# Redesigning a nanobody against the helical face of a RelE/ParE toxin

A surface built mostly from helices poses a mixed chemical problem when its aromatic and aliphatic side chains lie among charged ones: a binder has to cover the greasy parts without stranding the charges. The target here, a RelE/ParE family toxin from a type II toxin-antitoxin system of Isosphaeraceae, presented such a surface.

Target sequence: MKYRVVVTARARADAVEAFRWMFERSPDAAARWYVGLEKAIAALAETPMRHPVAEEESEHLGIPLRQMLYGRRRGVHRILFSIEHDVVTLHFIRHGAQGPIEH

Starting binder, a 122-residue nanobody: DVQLVESGGGSVQAGGSLRLSCAASGRTSDILVMAWFRQAPGKEREFVVAILLQDGTTSYADSVKGRFTISVDNAKDTVYLQMNSLKPEDTAVYYCAALRPGLGVSGKARYWGLGTQVTVSS

Every structure and every gain, loss or tie described below was computed, not measured. Residues are numbered sequentially along each chain, not by an antibody scheme. A script chose the swaps and made each variant from the current lead, the best design up to that point.

## CDR2 and the loops beside it

The first swap was D55E, in CDR2, where the binder's Asp55 formed a salt bridge with the target's Arg20. When it went into the binder, predicted affinity held. Glu55 kept the bridge and also lay against Arg20, while binder Pro101 lost contact with target Tyr34. Either acid seemed able to reach the arginine, and the starting design remained the lead.

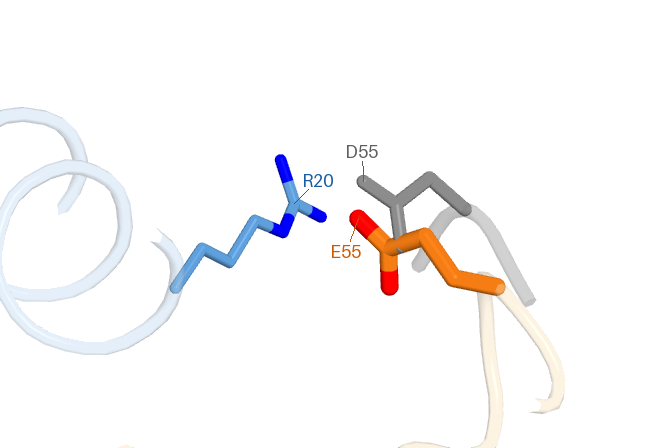
D55E beside target Arg20, with the old side chain gray, the new one orange and target residues blue. The close-ups each come from a single predicted structure, whose polar contacts are dashed; a bond that most other predictions lack is treated as absent in the text.

P101I replaced the CDR3 proline that rested on the target's Tyr34. In silico, this variant's affinity improved over the current lead, and the swap was carried forward. Ile101 leaned on target Arg12 instead. Removing the proline ring may have freed the backbone while supplying a branched side chain to meet the arginine's hydrocarbon stem.

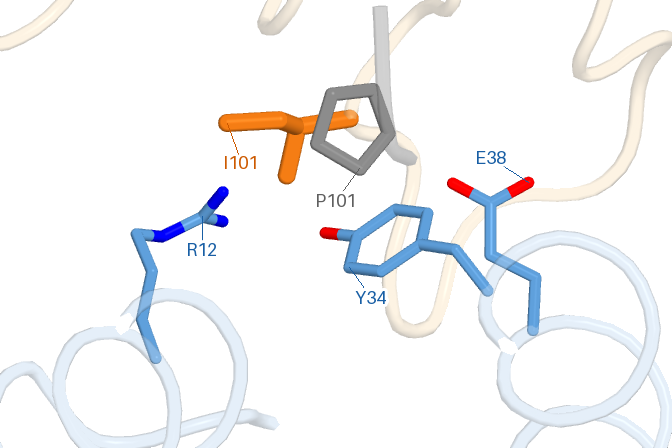
P101I with target Arg12, Tyr34 and Glu38.

A50Y and G104L came together. The binder's Ala50, in CDR2, sat against target Phe23, and its Gly104, in CDR3, only grazed target Val5, Val7 and Ile41. With this pair, the binder was predicted to hold the target far more loosely, and both swaps were dropped. The complex could not be modelled reliably, so there were no new contacts to read. Crowding at either formerly small residue was a plausible cause.

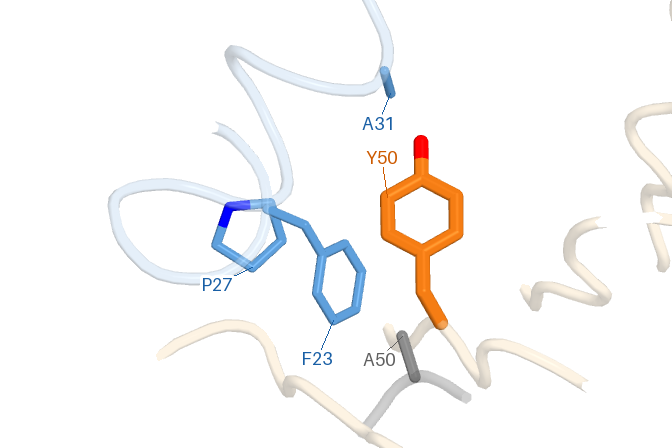
A50Y with target Phe23, Pro27 and Ala31.

The next variant combined A50M, at the same alanine on target Phe23, with D55Q, at the aspartate paired with target Arg20. Placed in the current lead, these swaps shifted computed binding unfavorably and were not kept. No trustworthy binding arrangement emerged. Methionine may have been too long for the space, and neutral glutamine cannot form a salt bridge, but the effects could not be separated.

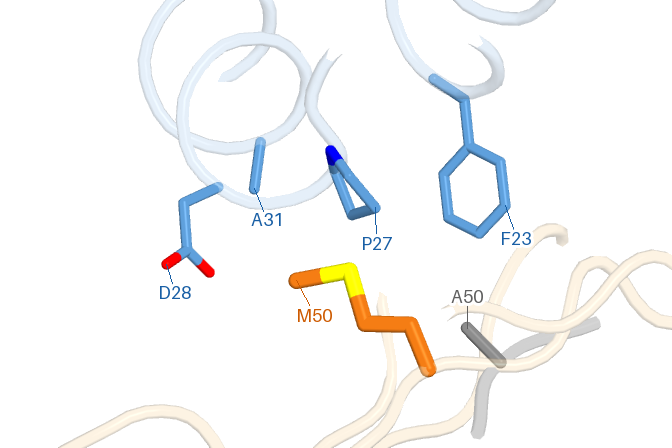
A50M with target Phe23, Pro27, Asp28 and Ala31.

## CDR1 and CDR3 across the helices

L32F changed a CDR1 leucine that touched target Val16, Phe19 and Tyr34, and A109P changed a CDR3 alanine that just brushed target Val35 and Glu38. The thing to know about this pair was that it strengthened the modelled interaction, so both swaps joined the lead. Phe32 lay against Phe19 and Tyr34 but gave up Val16, while Pro109 settled onto Val35 and Glu38. Aromatic packing, a stiffer and closer-fitting CDR3, or both could have been responsible.

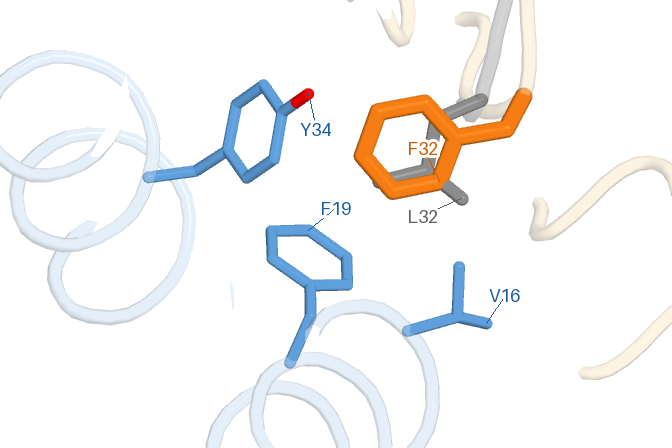
L32F with target Val16, Phe19 and Tyr34.

G102S added a side chain to a CDR3 glycine whose contact was a backbone hydrogen bond with target Glu38. By the calculations, it appeared to boost binding, and it was retained. Ser102 preserved that bond and added a side-chain hydrogen bond to Glu38, although binder Leu103 stopped packing against target Tyr34. A small hydroxyl donor suits a carboxylate, which probably explained the gain.

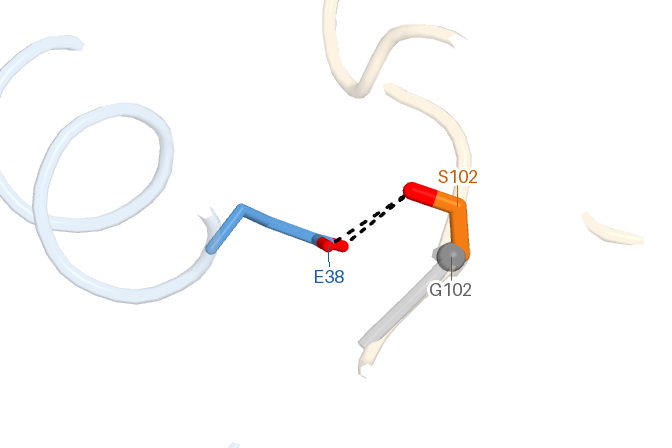
G102S beside target Glu38.

L99F enlarged a CDR3 leucine seated on target Phe19 and Ala31. When it was put into the binder, predicted affinity fell steeply, so leucine stayed. Phe99 kept only Ala31, binder Leu52 also came off Phe19, and binder Arg110 left target Val35. New contacts from binder Arg100 to target Tyr34, and from binder Leu103 to target Tyr34 and Ile41, did not compensate. The rigid ring apparently fitted poorly and displaced its neighbors.

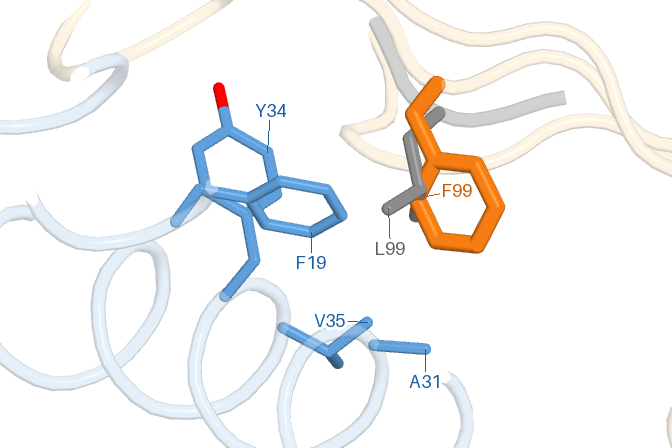
L99F with target Phe19, Ala31, Tyr34 and Val35.

V105T altered a CDR3 valine that had no lasting contact with the target. In silico, the variant's affinity was on par with the current lead, which was left unchanged. Thr105 found no partner either, so trading a methyl for a hydroxyl probably mattered little at this stage.

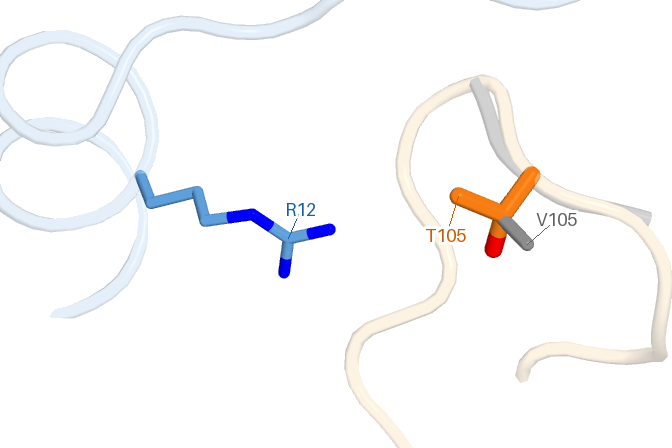
V105T with target Arg12.

F32W and G104Y were tried together. Binder Phe32 rested on target Phe19 and Tyr34, and binder Gly104 skimmed target Val5, Val7, Glu38 and Ile41. This variant was predicted to bind much more loosely and was set aside. Trp32 contacted target Val16 in place of the aromatics, and Tyr104 only grazed Glu38. Contacts shifted across the interface, and binder Ser102 lost its backbone bond to Glu38. The added bulk seemed to have moved the binder, though neither swap could be blamed alone.

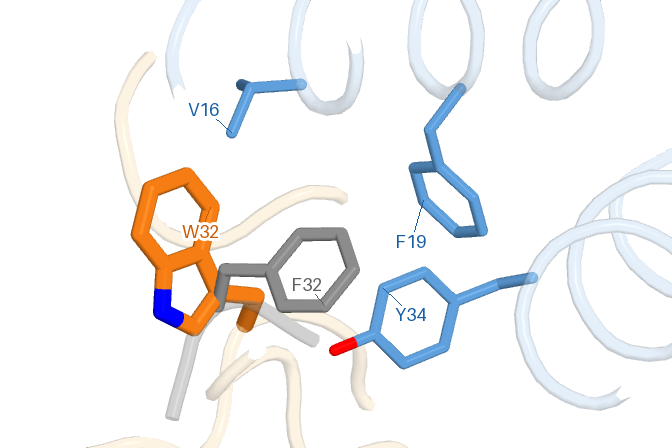
F32W with target Val16, Phe19 and Tyr34.

R100K exchanged one positive residue for another in CDR3, where Arg100 made only glancing contact with target Tyr34 and Glu38. Placed in the current lead, it left computed binding where it was and was not adopted. Lys100 was just as peripheral, suggesting that arginine's guanidinium group contributed nothing special.

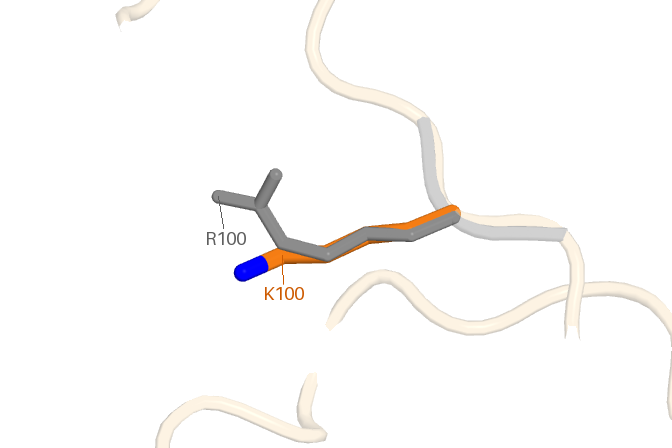
R100K, with no target residue near enough to draw.

R110S shortened the CDR3 arginine that lay on target Val35. This swap weakened the predicted interaction and was discarded. Ser110 made no persistent contact, and a new backbone hydrogen bond between binder Arg100 and target Tyr34 did not make up for it. Serine was probably too short to reach the helix.

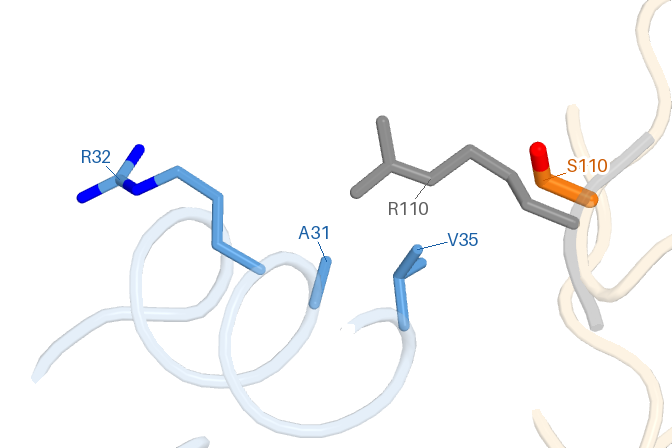
R110S with target Ala31, Arg32 and Val35.

F32Y added a hydroxyl to the binder ring lying on target Phe19 and Tyr34, while R110E reversed the charge of the residue on target Val35. In the models, the pair appeared to boost binding greatly, and this variant became the current lead. Tyr32 covered target Val16, Phe19 and Arg20 and hydrogen-bonded to Arg20. Glu110 kept Val35 and formed a salt bridge with the target's Arg32.

Nearby, binder Leu99 gained target Tyr34, and binder Ile101 moved from target Arg12 to Phe19 and Tyr34. The binder's Leu52 and Thr57 let go of target Phe19 and Phe23, respectively. Each swap gave a target arginine a polar partner while retaining nonpolar contact, a likely source of the gain, but their shares were unknown.

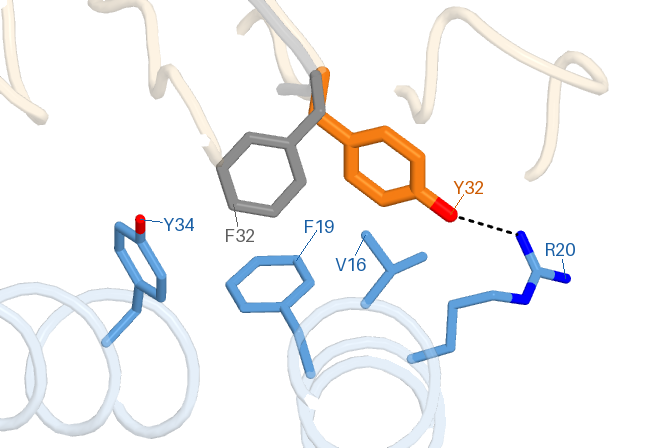
F32Y with target Val16, Phe19, Arg20 and Tyr34.

## The CDR3 tip and its flanks

L52E and L103H replaced two binder leucines. Leu52, in CDR2, touched target Arg20 and Phe23. Leu103 by now sat among target Ala11, Ala15, Tyr34, Leu37 and Ile41 from the helices and Val7 and Ile93 from the strands, with backbone hydrogen bonds to Tyr34 and Glu38. The variant was predicted to bind far more loosely and was dropped. It gave no dependable structure of the complex. Polar groups were presumably costly in these largely nonpolar surroundings, though either swap could have done the damage.

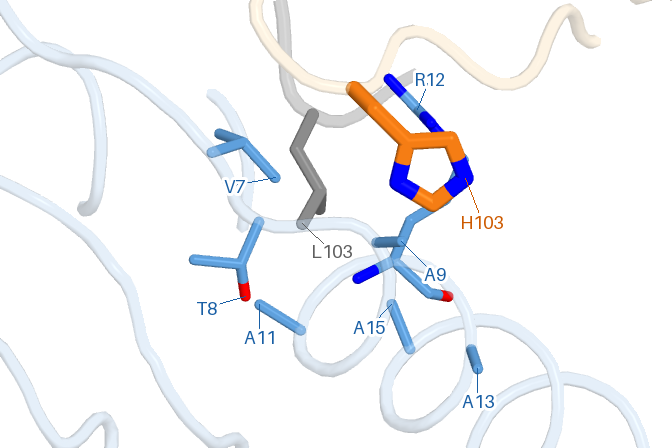
L103H laid onto the earlier design's pose, with target residues including Val7, Ala11, Arg12 and Ala15.

R100Y and V105L followed. Binder Arg100 still only brushed target Tyr34 and Glu38, whereas binder Val105 had come to rest on target Val7. In the current lead, the pair shifted modelled binding unfavorably, and neither was kept. Tyr100 remained marginal and Leu105 lost its hold on the target. Binder Tyr32 also lost its hydrogen bond to target Arg20, and binder Leu103 its contact with target Ala11. One or both swaps may have changed how the loop sat.

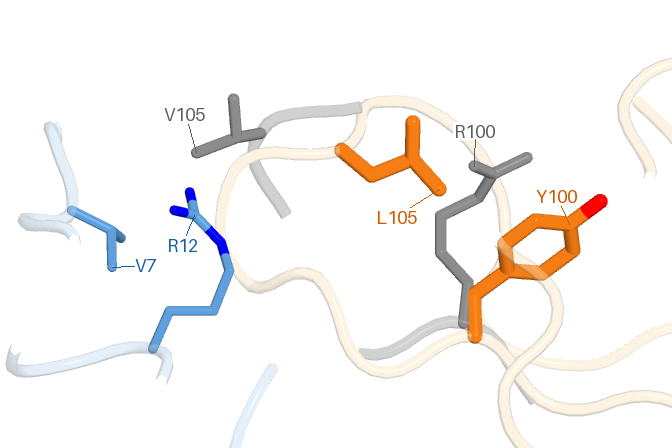
R100Y and V105L with target Val7 and Arg12.

S102E changed a binder serine whose contact was now a backbone hydrogen bond with target Tyr34, in place of its earlier bonds to Glu38. The swap weakened the computed interaction, so serine stayed. Glu102 kept the Tyr34 bond, but binder Ile101 lost target Val16, and binder Leu103 lost target Ala11 and its backbone bond to Glu38. A longer, negative side chain near the target's Glu38 may have pushed the loop outward.

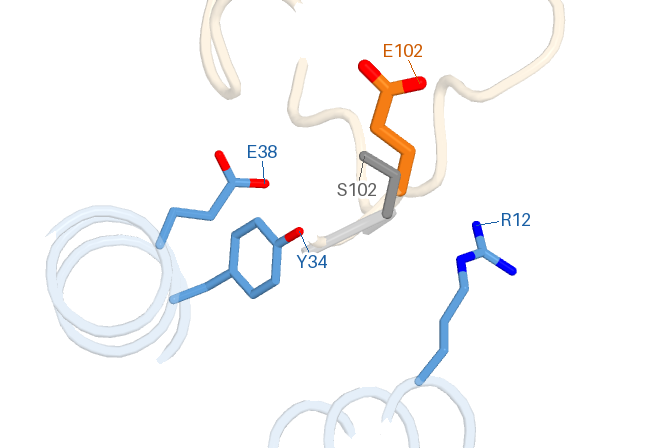
S102E with target Arg12, Tyr34 and Glu38.

R100K came up again in this newer lead, with binder Arg100 at the fringe of target Tyr34 and Glu38. By the calculations it appeared neutral, and arginine was retained. Lys100 made the same faint contacts, and binder Leu103 lost target Leu37 at no evident cost. The two basic residues again seemed interchangeable.

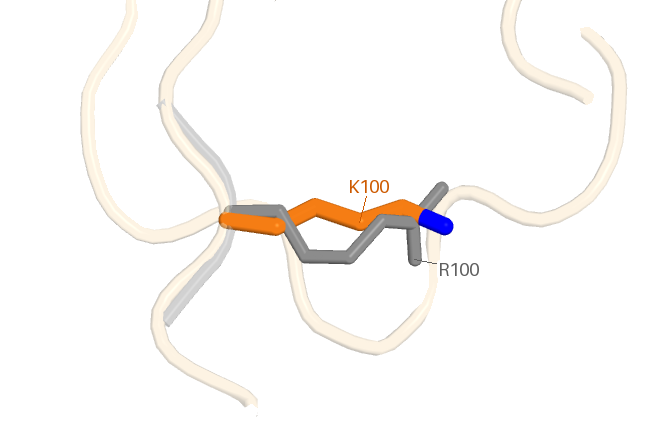
R100K, with no target residue within drawing distance.

L103T changed only the binder leucine enclosed by the target's helices and strands, between Val7, Leu37, Ile41 and their neighbors. With threonine in the binder, predicted affinity fell sharply, and the swap was rejected. The variant could not be placed on the target with confidence. This single swap showed that the position mattered in its own right, probably because the shorter, more polar threonine could not fill the hydrophobic pocket.

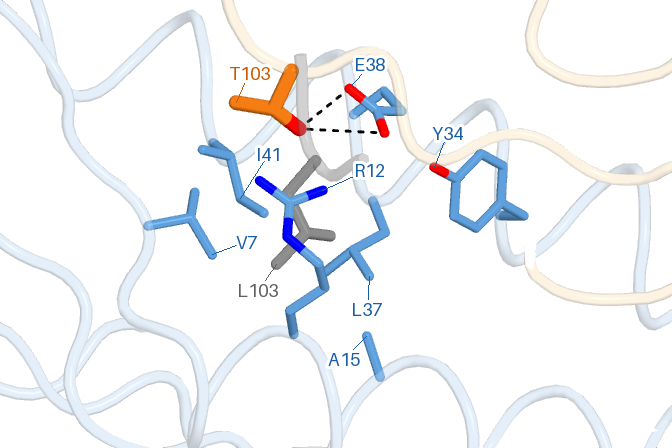
L103T with target Val7, Arg12, Ala15, Tyr34, Leu37, Glu38 and Ile41.

L99F was then paired with L103D. Binder Leu99 touched target Phe19, Ala31 and Tyr34, and binder Leu103 occupied its pocket. In silico, affinity declined drastically relative to the current lead, which stood. No reliable binding geometry was found. Burying a carboxylate among hydrocarbons is expensive, and L99F had already hurt alone, so both probably contributed.

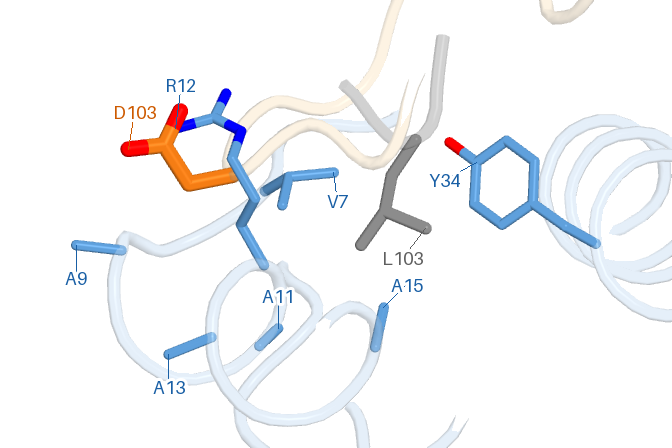
L103D laid onto the earlier design's pose, with target residues including Val7, Ala11, Ala15 and Tyr34.

E110D removed a methylene from the binder glutamate that bridged to target Arg32 and lay on target Val35. This variant was predicted to bind much more loosely, so glutamate stayed. Asp110 still touched Val35, but the salt bridge was gone. Binder Ile101 also lost target Val16, and binder Leu103 lost target Ala11 and Ile93. A negative charge here apparently needed enough reach to meet the arginine.

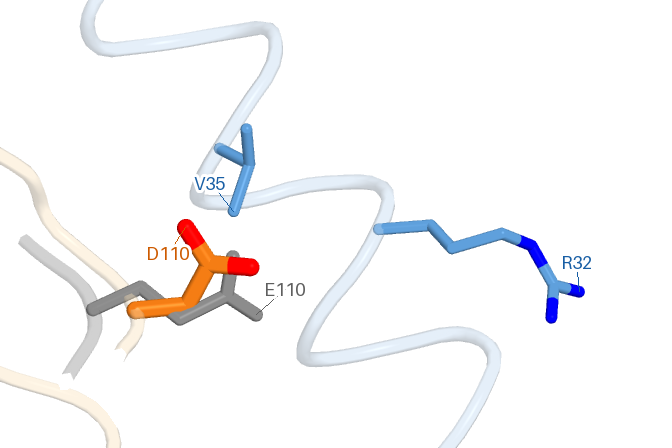
E110D with target Arg32 and Val35.

## The whole interface

The best design was the lead established by F32Y and R110E. Relative to the start it carried L32Y, P101I, G102S, A109P and R110E, and it was predicted to bind far better, with a confidently modelled interface.

Final sequence: DVQLVESGGGSVQAGGSLRLSCAASGRTSDIYVMAWFRQAPGKEREFVVAILLQDGTTSYADSVKGRFTISVDNAKDTVYLQMNSLKPEDTAVYYCAALRISLGVSGKPEYWGLGTQVTVSS

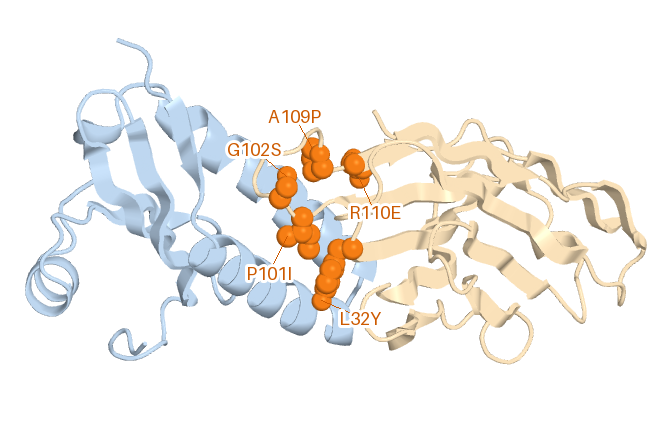
The final complex, with the target pale blue, the binder pale orange and side chains that differ from the start as orange spheres.

The predictions favored an aliphatic core in CDR3: Leu103 in the pocket between the target's helices and strands, and Leu99 and Ile101 over target Phe19 and Tyr34. Backbone hydrogen bonds tied binder residues 102 to 104 to target Tyr34 and Glu38, with small, uncharged serine preferred at 102. Binder Pro109 covered target Tyr34, Val35 and Glu38, while the binder's Phe47, Ala50, Leu52 and Ser59 gathered around target Phe23 and Pro27.

Around that core, they favored partners for the target's arginines. Glutamate at binder position 110 reached target Arg32, while tyrosine at binder position 32 and either acid at 55 engaged target Arg20. The binder's Tyr32 and Pro109 each arrived with another swap, so their individual value remained uncertain.

The predictions argued against a polar residue at binder position 103, phenylalanine at 99, glutamate at 102 and a short side chain at 110. Less certainly, because the evidence came from paired swaps, they also disfavored tryptophan at 32 and added bulk at 50 or 104.